# Reading a Binder Interface, One Variant at a Time

The target is methylated-DNA--[protein]-cysteine S-methyltransferase from Neisseriales, and the binder is a 71-residue minibinder.

Target sequence: MSYTAVIAAPFGHLGIVAPFQVVSRIEFLDASVPLLPPEPSSLAEEVERQLQEYFRHPGFHFDLPCRPQGTPFQQRVWQAIASLPSGATVSYGAIAQQLGSSARAVGQACGNNPLPIVIPCHRVLARSGLGGFNHSSAEQTLFIKFWLLRHEQQR

Starting binder: QPPYDFDSPEGREVLEELVKELKKEFPDVTEEEVKALLEKFGFDAKELASDPKLRKMVIAFLVELLAARRQ

This is the structural model for those sequences.
Amino acid sequence: MSYTAVIAAPFGHLGIVAPFQVVSRIEFLDASVPLLPPEPSSLAEEVERQLQEYFRHPGFHFDLPCRPQGTPFQQRVWQAIASLPSGATVSYGAIAQQLGSSARAVGQACGNNPLPIVIPCHRVLARSGLGGFNHSSAEQTLFIKFWLLRHEQQR
Amino acid sequence: QPPYDFDSPEGREVLEELVKELKKEFPDVTEEEVKALLEKFGFDAKELASDPKLRKMVIAFLVELLAARRQ
């Protein structure tokens, strides 16, 4: 899989896949993955600009052409999450109640989010803690969730 | 200088508080384990000592890490 860009973030690197007219994927990458600057005037360059604005200003509102691929249920979960403002959090159970589903099913859809940060699945928490993030219980992945939440609390 | 001086008087006090809270759910957790995690992720002892909201968030994060390690 080739990235359209690989950019620096405060917690590592981010891979951006935006080869055409939509942003299709954002991936968390280790800082050992080499940087790849986006082409000038490309959509990937605009993704980088908006991500860097968000890293400077936790209240920054993304405005990007996103068409995340998924089941109708996944789409409903991601749409519900996309409406959460910076600094706000909700439980998996609350979203599940809104959609007539279960917290487990909502958690799976969150883990399948192809556009983390931009679709802010980090704002969805377990009842008694952070919960998982991005299909992973890896310590670095959990730290990224913590970092994003803390960043949004410092506005 | 390192951002995470947990050997200072202020740093040791905050470390003891975090360990006390974490032992409520993980009675087997040690000061050494908690300190190692805080240092691994670059938490600043002075910032933790001065910010109760940050301490609460760090506890929530460490709860998830410790649960994952104990599975």

Every structure here is modelled, and every verdict on binding is a prediction computed from the modelled interface, not a measurement.

## 1. Glutamate 47 to threonine, phenylalanine 61 to valine

Q: The starting binder is the first baseline. Its Glu47, on helix 3, forms a salt bridge with target Arg150. Its Phe61, on helix 4, packs against target Leu130, Leu142, Phe143 and Phe146. What is the expected binding outcome of mutating glutamate 47 to threonine and phenylalanine 61 to valine, relative to the baseline?

A: Likely impaired, by a large predicted margin, so the baseline stays. The model finds no reliable placement for this variant, which leaves no new contacts to read. Threonine has no charge to offer Arg150, and valine is smaller than phenylalanine and not aromatic; either loss may contribute.

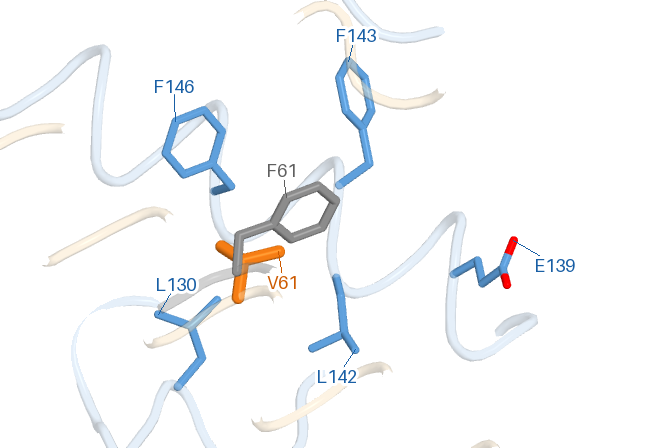
Phenylalanine 61 to valine, with the old side chain in gray, the new one in orange and target residues, including Leu130, Leu142, Phe143 and Phe146, in blue. In every panel, a dashed line is a polar contact in that particular model; the description keeps to bonds found in a majority of the models.

## 2. Glutamate 64 to aspartate, leucine 65 to valine

Q: On helix 4, Glu64 hydrogen-bonds to the backbone of target Gly131 and packs on Gly131 and Leu142. Its neighbor Leu65 packs on target Glu139 and Leu142. Do glutamate 64 to aspartate and leucine 65 to valine make this a better binder?

A: Yes, it is predicted to be better, and both mutations enter the baseline. Asp64 now hydrogen-bonds to the backbone of Leu130 and Gly131 and packs on Gly129, Leu130 and Leu142. Val65 keeps only Glu139. Elsewhere, binder Glu25 gains a hydrogen bond to target Ser128. The shorter acidic side chain probably suits this loop, though the two mutations are not tested apart.

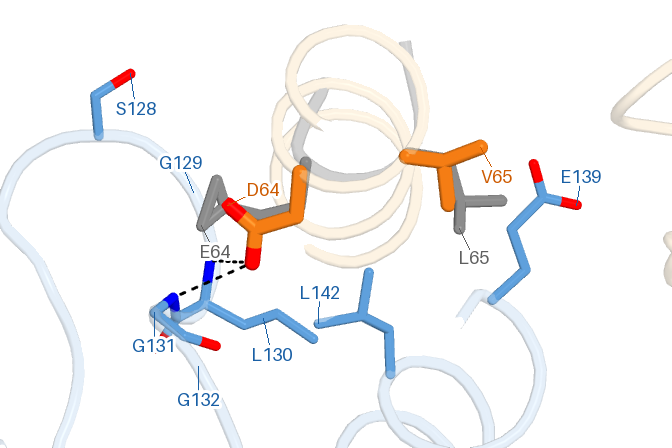
Glutamate 64 to aspartate and leucine 65 to valine, near target Gly129, Leu130, Gly131, Glu139 and Leu142.

## 3. Phenylalanine 41 to methionine, valine 65 to isoleucine

Q: Phe41, on helix 2, packs on target Glu139 and Phe143, while Val65 touches Glu139. Compare the variant carrying phenylalanine 41 to methionine and valine 65 to isoleucine with the baseline: which is predicted to bind the target more tightly?

A: The baseline, by a wide predicted margin, so it stands. Met41 packs on Phe143 and Phe146 but no longer on Glu139. Ile65 actually gains Leu142 and Phe143, while Lys53 and Leu54 lose packing on Gln153 and Arg150. Losing the aromatic ring at 41 may matter, but the pair cannot settle it.

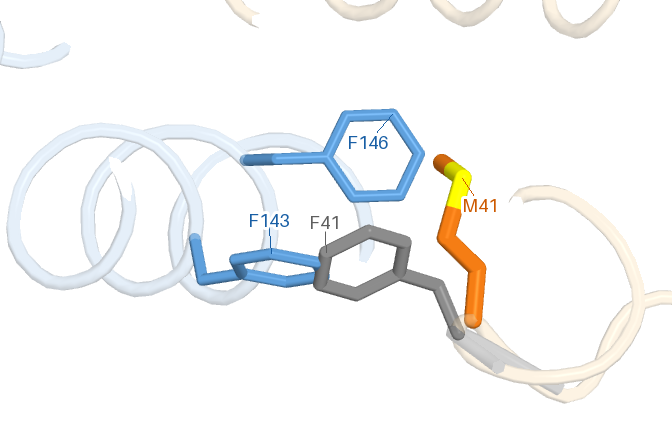
Phenylalanine 41 to methionine, with the old binder laid onto the new pose, near target Phe143 and Phe146.

## 4. Glutamate 25 to threonine, leucine 54 to phenylalanine

Q: Glu25, on helix 1, hydrogen-bonds to target Ser128. Leu54, on helix 4, packs on target Phe146 and Arg150. If glutamate 25 to threonine and leucine 54 to phenylalanine were the only differences from the baseline, would predicted binding remain the same?

A: Yes, it is expected to remain about the same, and neither mutation is adopted. Thr25 makes no lasting contact with the target, while Phe54 keeps both of leucine's partners. Binder Asp51 also gains a salt bridge with Arg150, which may offset the lost hydrogen bond.

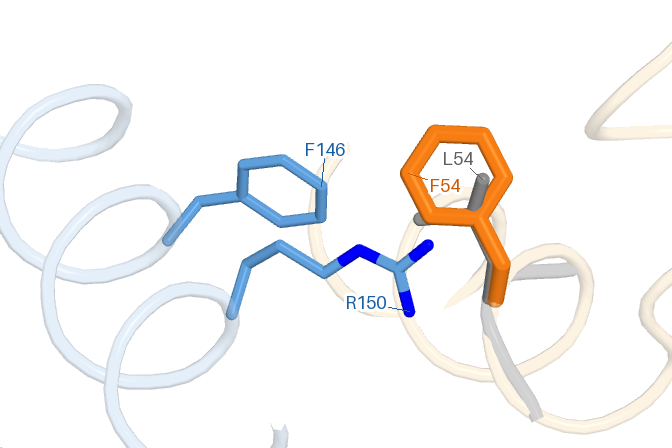
Leucine 54 to phenylalanine, beside target Phe146 and Arg150.

## 5. Alanine 60 to asparagine, alanine 68 to lysine

Q: Both alanines are on helix 4. Ala60 packs on target Gly129 and Leu130; Ala68 makes only marginal contact with Ser137. What is the expected binding outcome of alanine 60 to asparagine with alanine 68 to lysine, relative to the baseline?

A: Likely impaired, so the baseline is kept. Asn60 touches the same two residues, Lys68 is as marginal as the alanine was, and Lys53 loses its hydrogen bond to Gln153. A larger, polar side chain at 60 may fit poorly against Gly129 and Leu130, but the contacts give only a partial explanation.

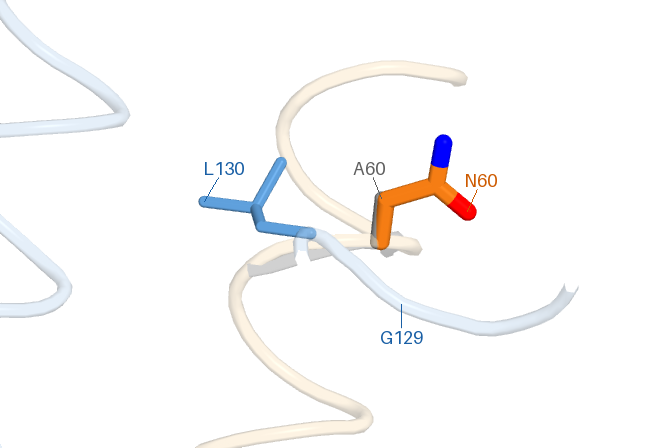
Alanine 60 to asparagine, against target Gly129 and Leu130.

## 6. Leucine 54 to methionine, valine 65 to alanine

Q: Leu54 packs on target Phe146 and Arg150, and Val65 on Glu139. Do leucine 54 to methionine and valine 65 to alanine make this a better binder?

A: No, a worse one is predicted, and the baseline is unchanged. Met54 holds the same partners as leucine. Ala65 is left with only faint contact to Glu139 and Leu142, as might be expected of a smaller side chain. That makes position 65 a plausible source of the loss, not a proven one.

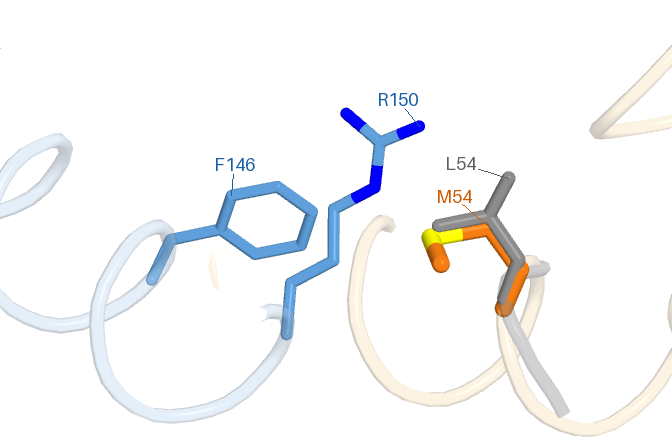
Leucine 54 to methionine, beside target Phe146 and Arg150.

## 7. Leucine 54 to phenylalanine, valine 65 to isoleucine

Q: The same two positions change again, from the same starting contacts: Leu54 on Phe146 and Arg150, Val65 on Glu139. Compare the variant with leucine 54 to phenylalanine and valine 65 to isoleucine with the baseline: which is predicted to bind more tightly?

A: Neither; they look roughly equivalent, and the baseline carries on. Phe54 retains both partners, and Ile65 adds Leu142 to Glu139, while Lys53 loses its packing on Gln153. Both new side chains are hydrophobic, like the old ones, which may be why the pair is tolerated.

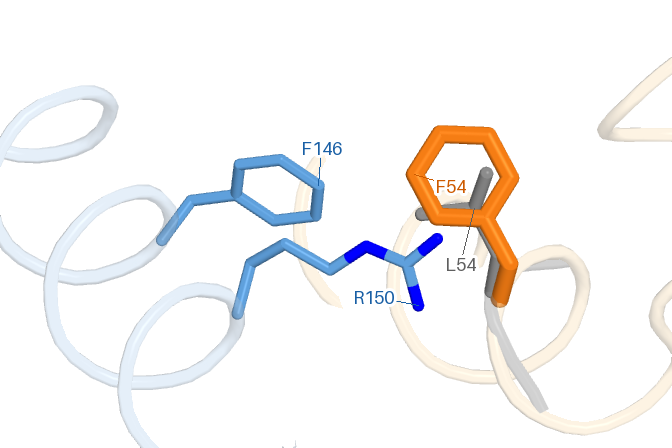
Leucine 54 to phenylalanine, here paired with a mutation at 65, beside target Phe146 and Arg150.

## 8. Lysine 40 to threonine, aspartate 64 to tyrosine

Q: Lys40, on helix 2, forms a salt bridge with target Glu139. Asp64 hydrogen-bonds to the backbone of Leu130 and Gly131 and packs on Gly129, Leu130 and Leu142. If lysine 40 to threonine and aspartate 64 to tyrosine were the only differences from the baseline, would predicted binding remain the same?

A: No, it is expected to decrease greatly, and both mutations are dropped. The model cannot place this variant with confidence, so its contacts are unknown. Threonine lacks the positive charge that pairs with Glu139, and tyrosine is far bulkier than aspartate and uncharged; either could be responsible.

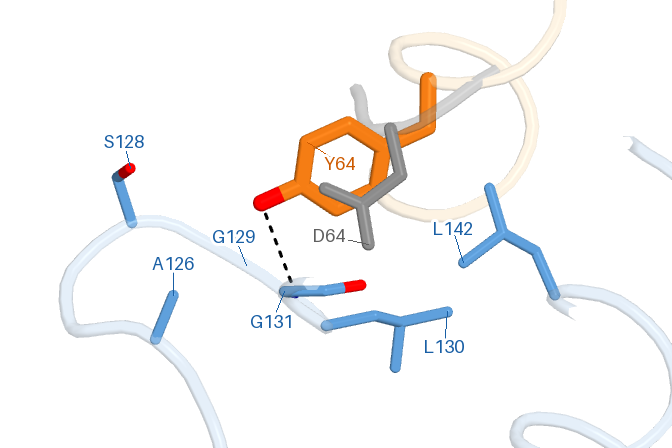
Aspartate 64 to tyrosine, near target Gly129, Leu130, Gly131 and Leu142.

## 9. Phenylalanine 41 to leucine, aspartate 64 to asparagine

Q: Phe41 packs on target Glu139 and Phe143, and Asp64 makes the loop contacts just described. What is the expected binding outcome of phenylalanine 41 to leucine with aspartate 64 to asparagine, relative to the baseline?

A: Likely much impaired, so the baseline holds. Leu41 keeps Phe143 but loses Glu139. Asn64 retains every listed contact of the aspartate, so contacts alone do not show harm there. The missing aromatic ring at 41, the missing negative charge at 64, or both may be to blame.

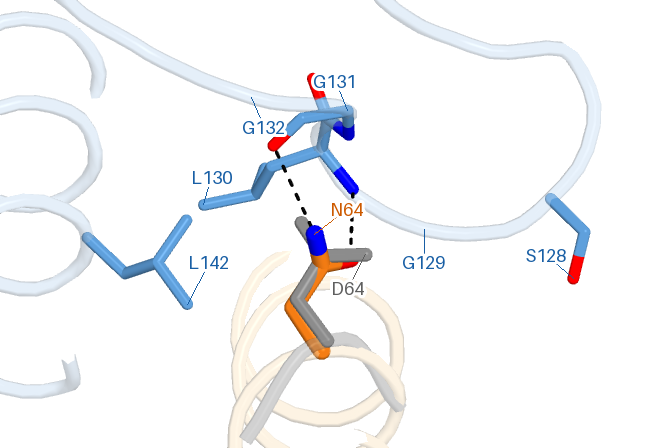
Aspartate 64 to asparagine, near target Gly129, Leu130, Gly131 and Leu142.

## 10. Leucine 54 to tyrosine, arginine 69 to valine

Q: Leu54 packs on target Phe146 and Arg150. Arg69, near the end of helix 4, forms a salt bridge with Glu139. Do leucine 54 to tyrosine and arginine 69 to valine make this a better binder?

A: No, the prediction is a much worse one, and the baseline remains. Tyr54 keeps both partners, and Asp51 gains a salt bridge with Arg150. Against that, Val69 has only slight contact with Glu139, and Lys53 loses its hydrogen bond to Gln153. Valine's lack of charge is a likely contributor.

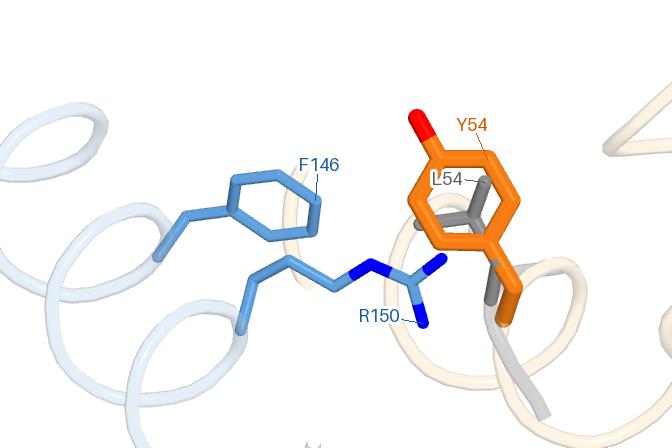
Leucine 54 to tyrosine, beside target Phe146 and Arg150.

## 11. Methionine 57 to phenylalanine, alanine 68 to valine

Q: Met57, on helix 4, packs on target Phe146, Leu149, Arg150 and Gln153, while Ala68 only grazes Ser137. Compare the variant with methionine 57 to phenylalanine and alanine 68 to valine with the baseline: which is predicted to bind more tightly?

A: The baseline, by a large predicted margin, and it stays in place. Phe57 loses Arg150, and Lys53 stops packing on Gln153; Val68 does gain packing on Ser137. The bulky ring may suit position 57 poorly, though the paired mutation leaves this open.

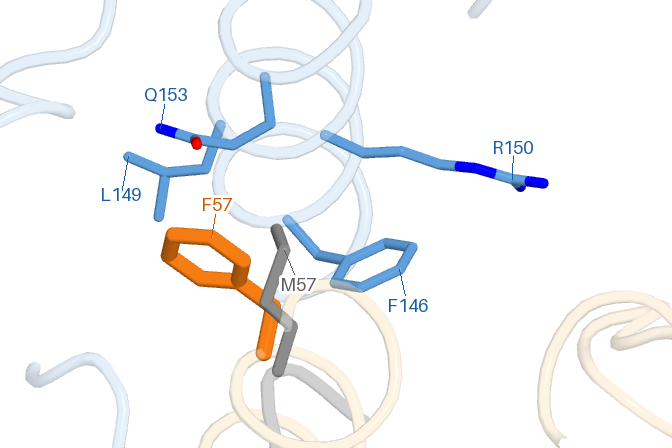
Methionine 57 to phenylalanine, near target Phe146, Leu149, Arg150 and Gln153.

## 12. Lysine 40 to tyrosine, arginine 69 to lysine

Q: Lys40 and Arg69 each form a salt bridge with target Glu139. If lysine 40 to tyrosine and arginine 69 to lysine were the only differences from the baseline, would predicted binding remain the same?

A: No, it is expected to drop sharply, and neither mutation is kept. Lys69 preserves its salt bridge, but Tyr40 has little contact with Glu139. The lost positive charge at 40 is the more visible change, though a cost at 69 cannot be excluded.

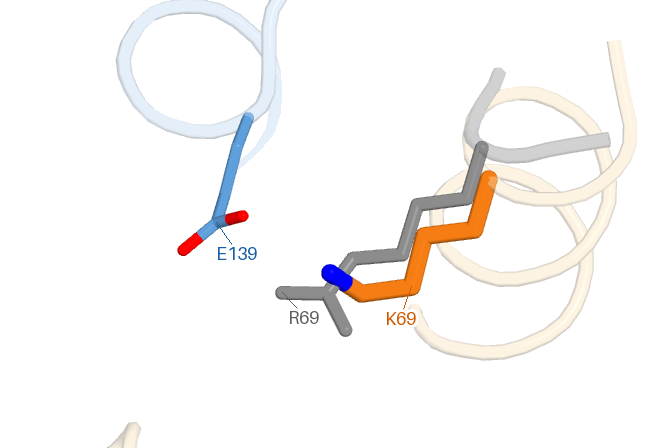
Arginine 69 to lysine, facing target Glu139.

## 13. Glutamate 47 to tyrosine, leucine 54 to tryptophan

Q: Glu47 forms a salt bridge with target Arg150, and Leu54 packs on Phe146 and Arg150. What is the expected binding outcome of glutamate 47 to tyrosine with leucine 54 to tryptophan, relative to the baseline?

A: Likely far weaker, so the baseline survives. Tyr47 has no stable target contact, Trp54 keeps Arg150 but loses Phe146, and Met57 loses Arg150. Removing the negative charge opposite Arg150 probably hurts, and tryptophan's bulk may add to it.

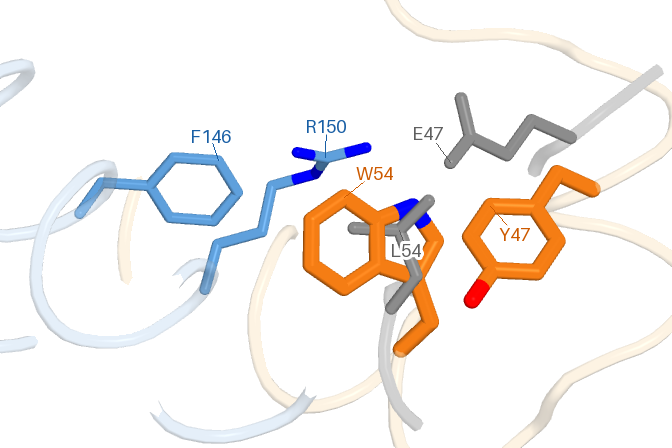
Leucine 54 to tryptophan and glutamate 47 to tyrosine, near target Phe146 and Arg150.

## 14. Phenylalanine 41 to asparagine, alanine 60 to glutamate

Q: Phe41 packs on target Glu139 and Phe143, and Ala60 on Gly129 and Leu130. Do phenylalanine 41 to asparagine and alanine 60 to glutamate make this a better binder?

A: No, a far worse one is predicted, and the baseline is retained. Asn41 holds Phe143 only. Glu60 keeps its packing and even adds a hydrogen bond to the backbone of Gly129, while Lys53 loses packing on Gln153. A small polar side chain is probably a poor replacement for the ring at 41.

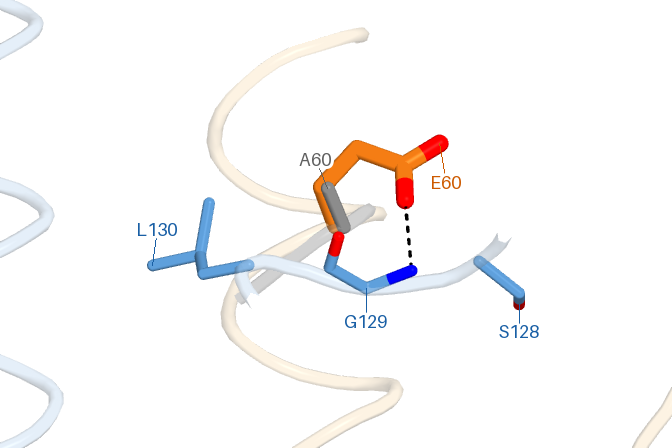
Alanine 60 to glutamate, near target Ser128, Gly129 and Leu130.

## 15. Lysine 53 to glutamine, methionine 57 to leucine

Q: Lys53, at the start of helix 4, hydrogen-bonds to target Gln153 and packs on it. Met57 packs on Phe146, Leu149, Arg150 and Gln153. Compare the variant with lysine 53 to glutamine and methionine 57 to leucine with the baseline: which is predicted to bind more tightly?

A: The variant, and both mutations join the baseline. Gln53 bonds to Gln153 through its own backbone, and Leu57 keeps all its partners except Gln153. New contacts appear elsewhere: an Asp51 salt bridge with Arg150, a backbone-to-backbone hydrogen bond between Ala60 and Leu130, and an Asp64 bond to the backbone of Gly132. These may explain the gain, but not which mutation earns it.

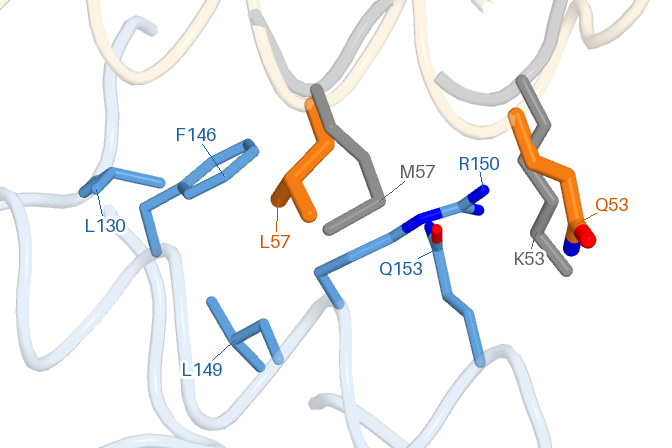
Methionine 57 to leucine and lysine 53 to glutamine, near target Phe146, Leu149, Arg150 and Gln153.

## 16. Aspartate 51 to histidine, leucine 57 to methionine

Q: Asp51, in the loop before helix 4, now forms a salt bridge with target Arg150, and Leu57 packs on Phe146, Leu149 and Arg150. If aspartate 51 to histidine and leucine 57 to methionine were the only differences from the baseline, would predicted binding remain the same?

A: No, a large decrease is expected, and the baseline is untouched. His51 has no steady partner. Met57 regains Gln153, but the backbone hydrogen bonds of Gln53 and Ala60 disappear, as does Leu54's packing on Phe146. Losing the negative charge near Arg150 is a likely part of the cost.

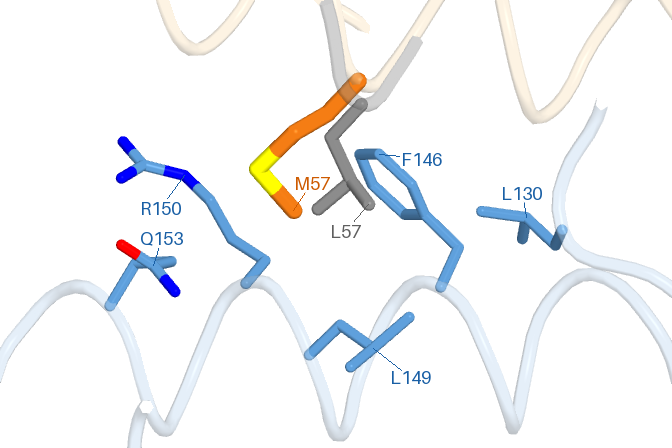
Leucine 57 to methionine, near target Phe146, Leu149, Arg150 and Gln153.

## 17. Phenylalanine 43 to isoleucine, valine 63 to isoleucine

Q: Phe43, in the loop after helix 2, packs on target Phe143 and Phe146. Val63, on helix 4, packs on Ser128 and Gly129. What is the expected binding outcome of mutating both to isoleucine, relative to the baseline?

A: Likely comparable, so neither mutation is carried forward. Ile43 keeps Phe146 but loses Phe143, Ile63 keeps both partners, and the Asp51 salt bridge disappears. Both positions stay hydrophobic, which may limit the damage.

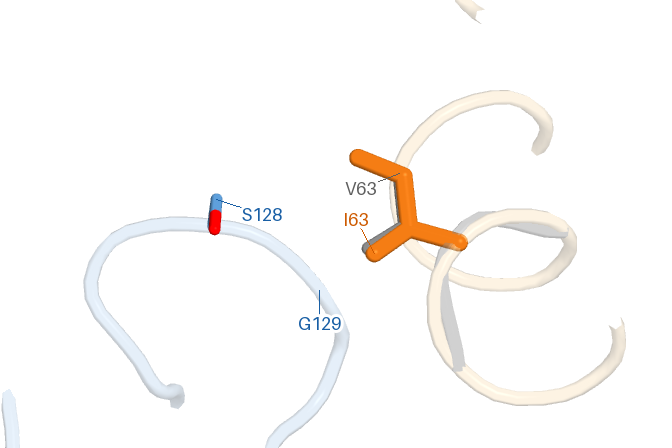
Valine 63 to isoleucine, against target Ser128 and Gly129.

## 18. Phenylalanine 41 to proline, aspartate 51 to glutamate

Q: Phe41 packs on target Glu139 and Phe143, and Asp51 forms a salt bridge with Arg150. Do phenylalanine 41 to proline and aspartate 51 to glutamate make this a better binder?

A: No, a worse one is predicted, and the baseline stays. Glu51 preserves the salt bridge, but Pro41 has little contact with Phe143. Hydrogen bonds from Glu25 to Ser128 and from Asp64 to Gly132 vanish, along with the Lys40 salt bridge. Proline, which fits poorly within helices, is the likelier cause.

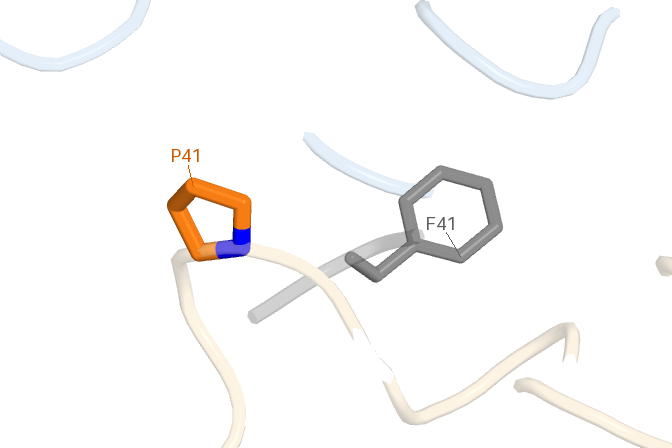
Phenylalanine 41 to proline, with the old binder laid onto the new pose and no target residue close enough to be drawn.

## The best design

The best design overall is the baseline from trial 15, carrying glutamate 64 to aspartate, leucine 65 to valine, lysine 53 to glutamine and methionine 57 to leucine. It is predicted to be far better than the starting binder.

Best binder: QPPYDFDSPEGREVLEELVKELKKEFPDVTEEEVKALLEKFGFDAKELASDPQLRKLVIAFLVDVLAARRQ

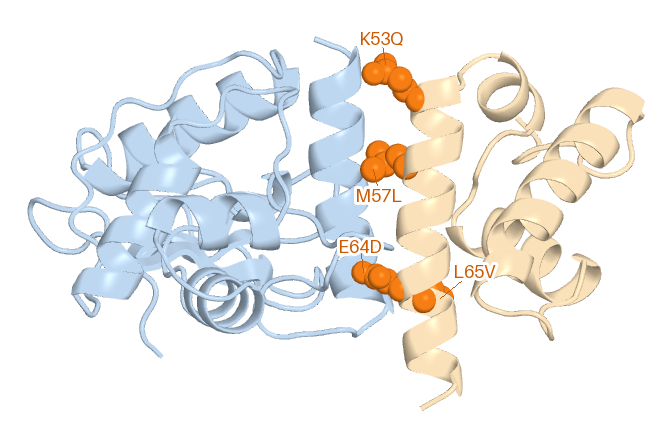
The whole complex, with the target in pale blue, the binder in pale orange and the side chains that differ from the start as orange spheres.

## What this target wants from a binder

The predictions favor a hydrophobic helix 4 set against the target's Phe146, Leu149 and Arg150. Leucine serves well at 57, and phenylalanine there appears in a much weaker variant. Position 54 accepts leucine or phenylalanine, while methionine, tyrosine and tryptophan occur only in losing pairs. Position 65 tolerates valine or isoleucine; alanine may be too small. Keeping phenylalanine at 41 and 61 looks wise, since every replacement tried there loses, though always alongside another mutation.

Charge should complement the target. Lysine 40 and arginine 69 face Glu139, and glutamate 47 and aspartate 51 face Arg150; variants that remove any of these charges are all predicted to be worse. Near the loop from Ser128 to Gly132, the predictions favor aspartate at 64 and a small alanine at 60, and they advise against bulk at 64 or polar side chains at 60. Because mutations came in pairs, these remain leads to test singly, not settled rules.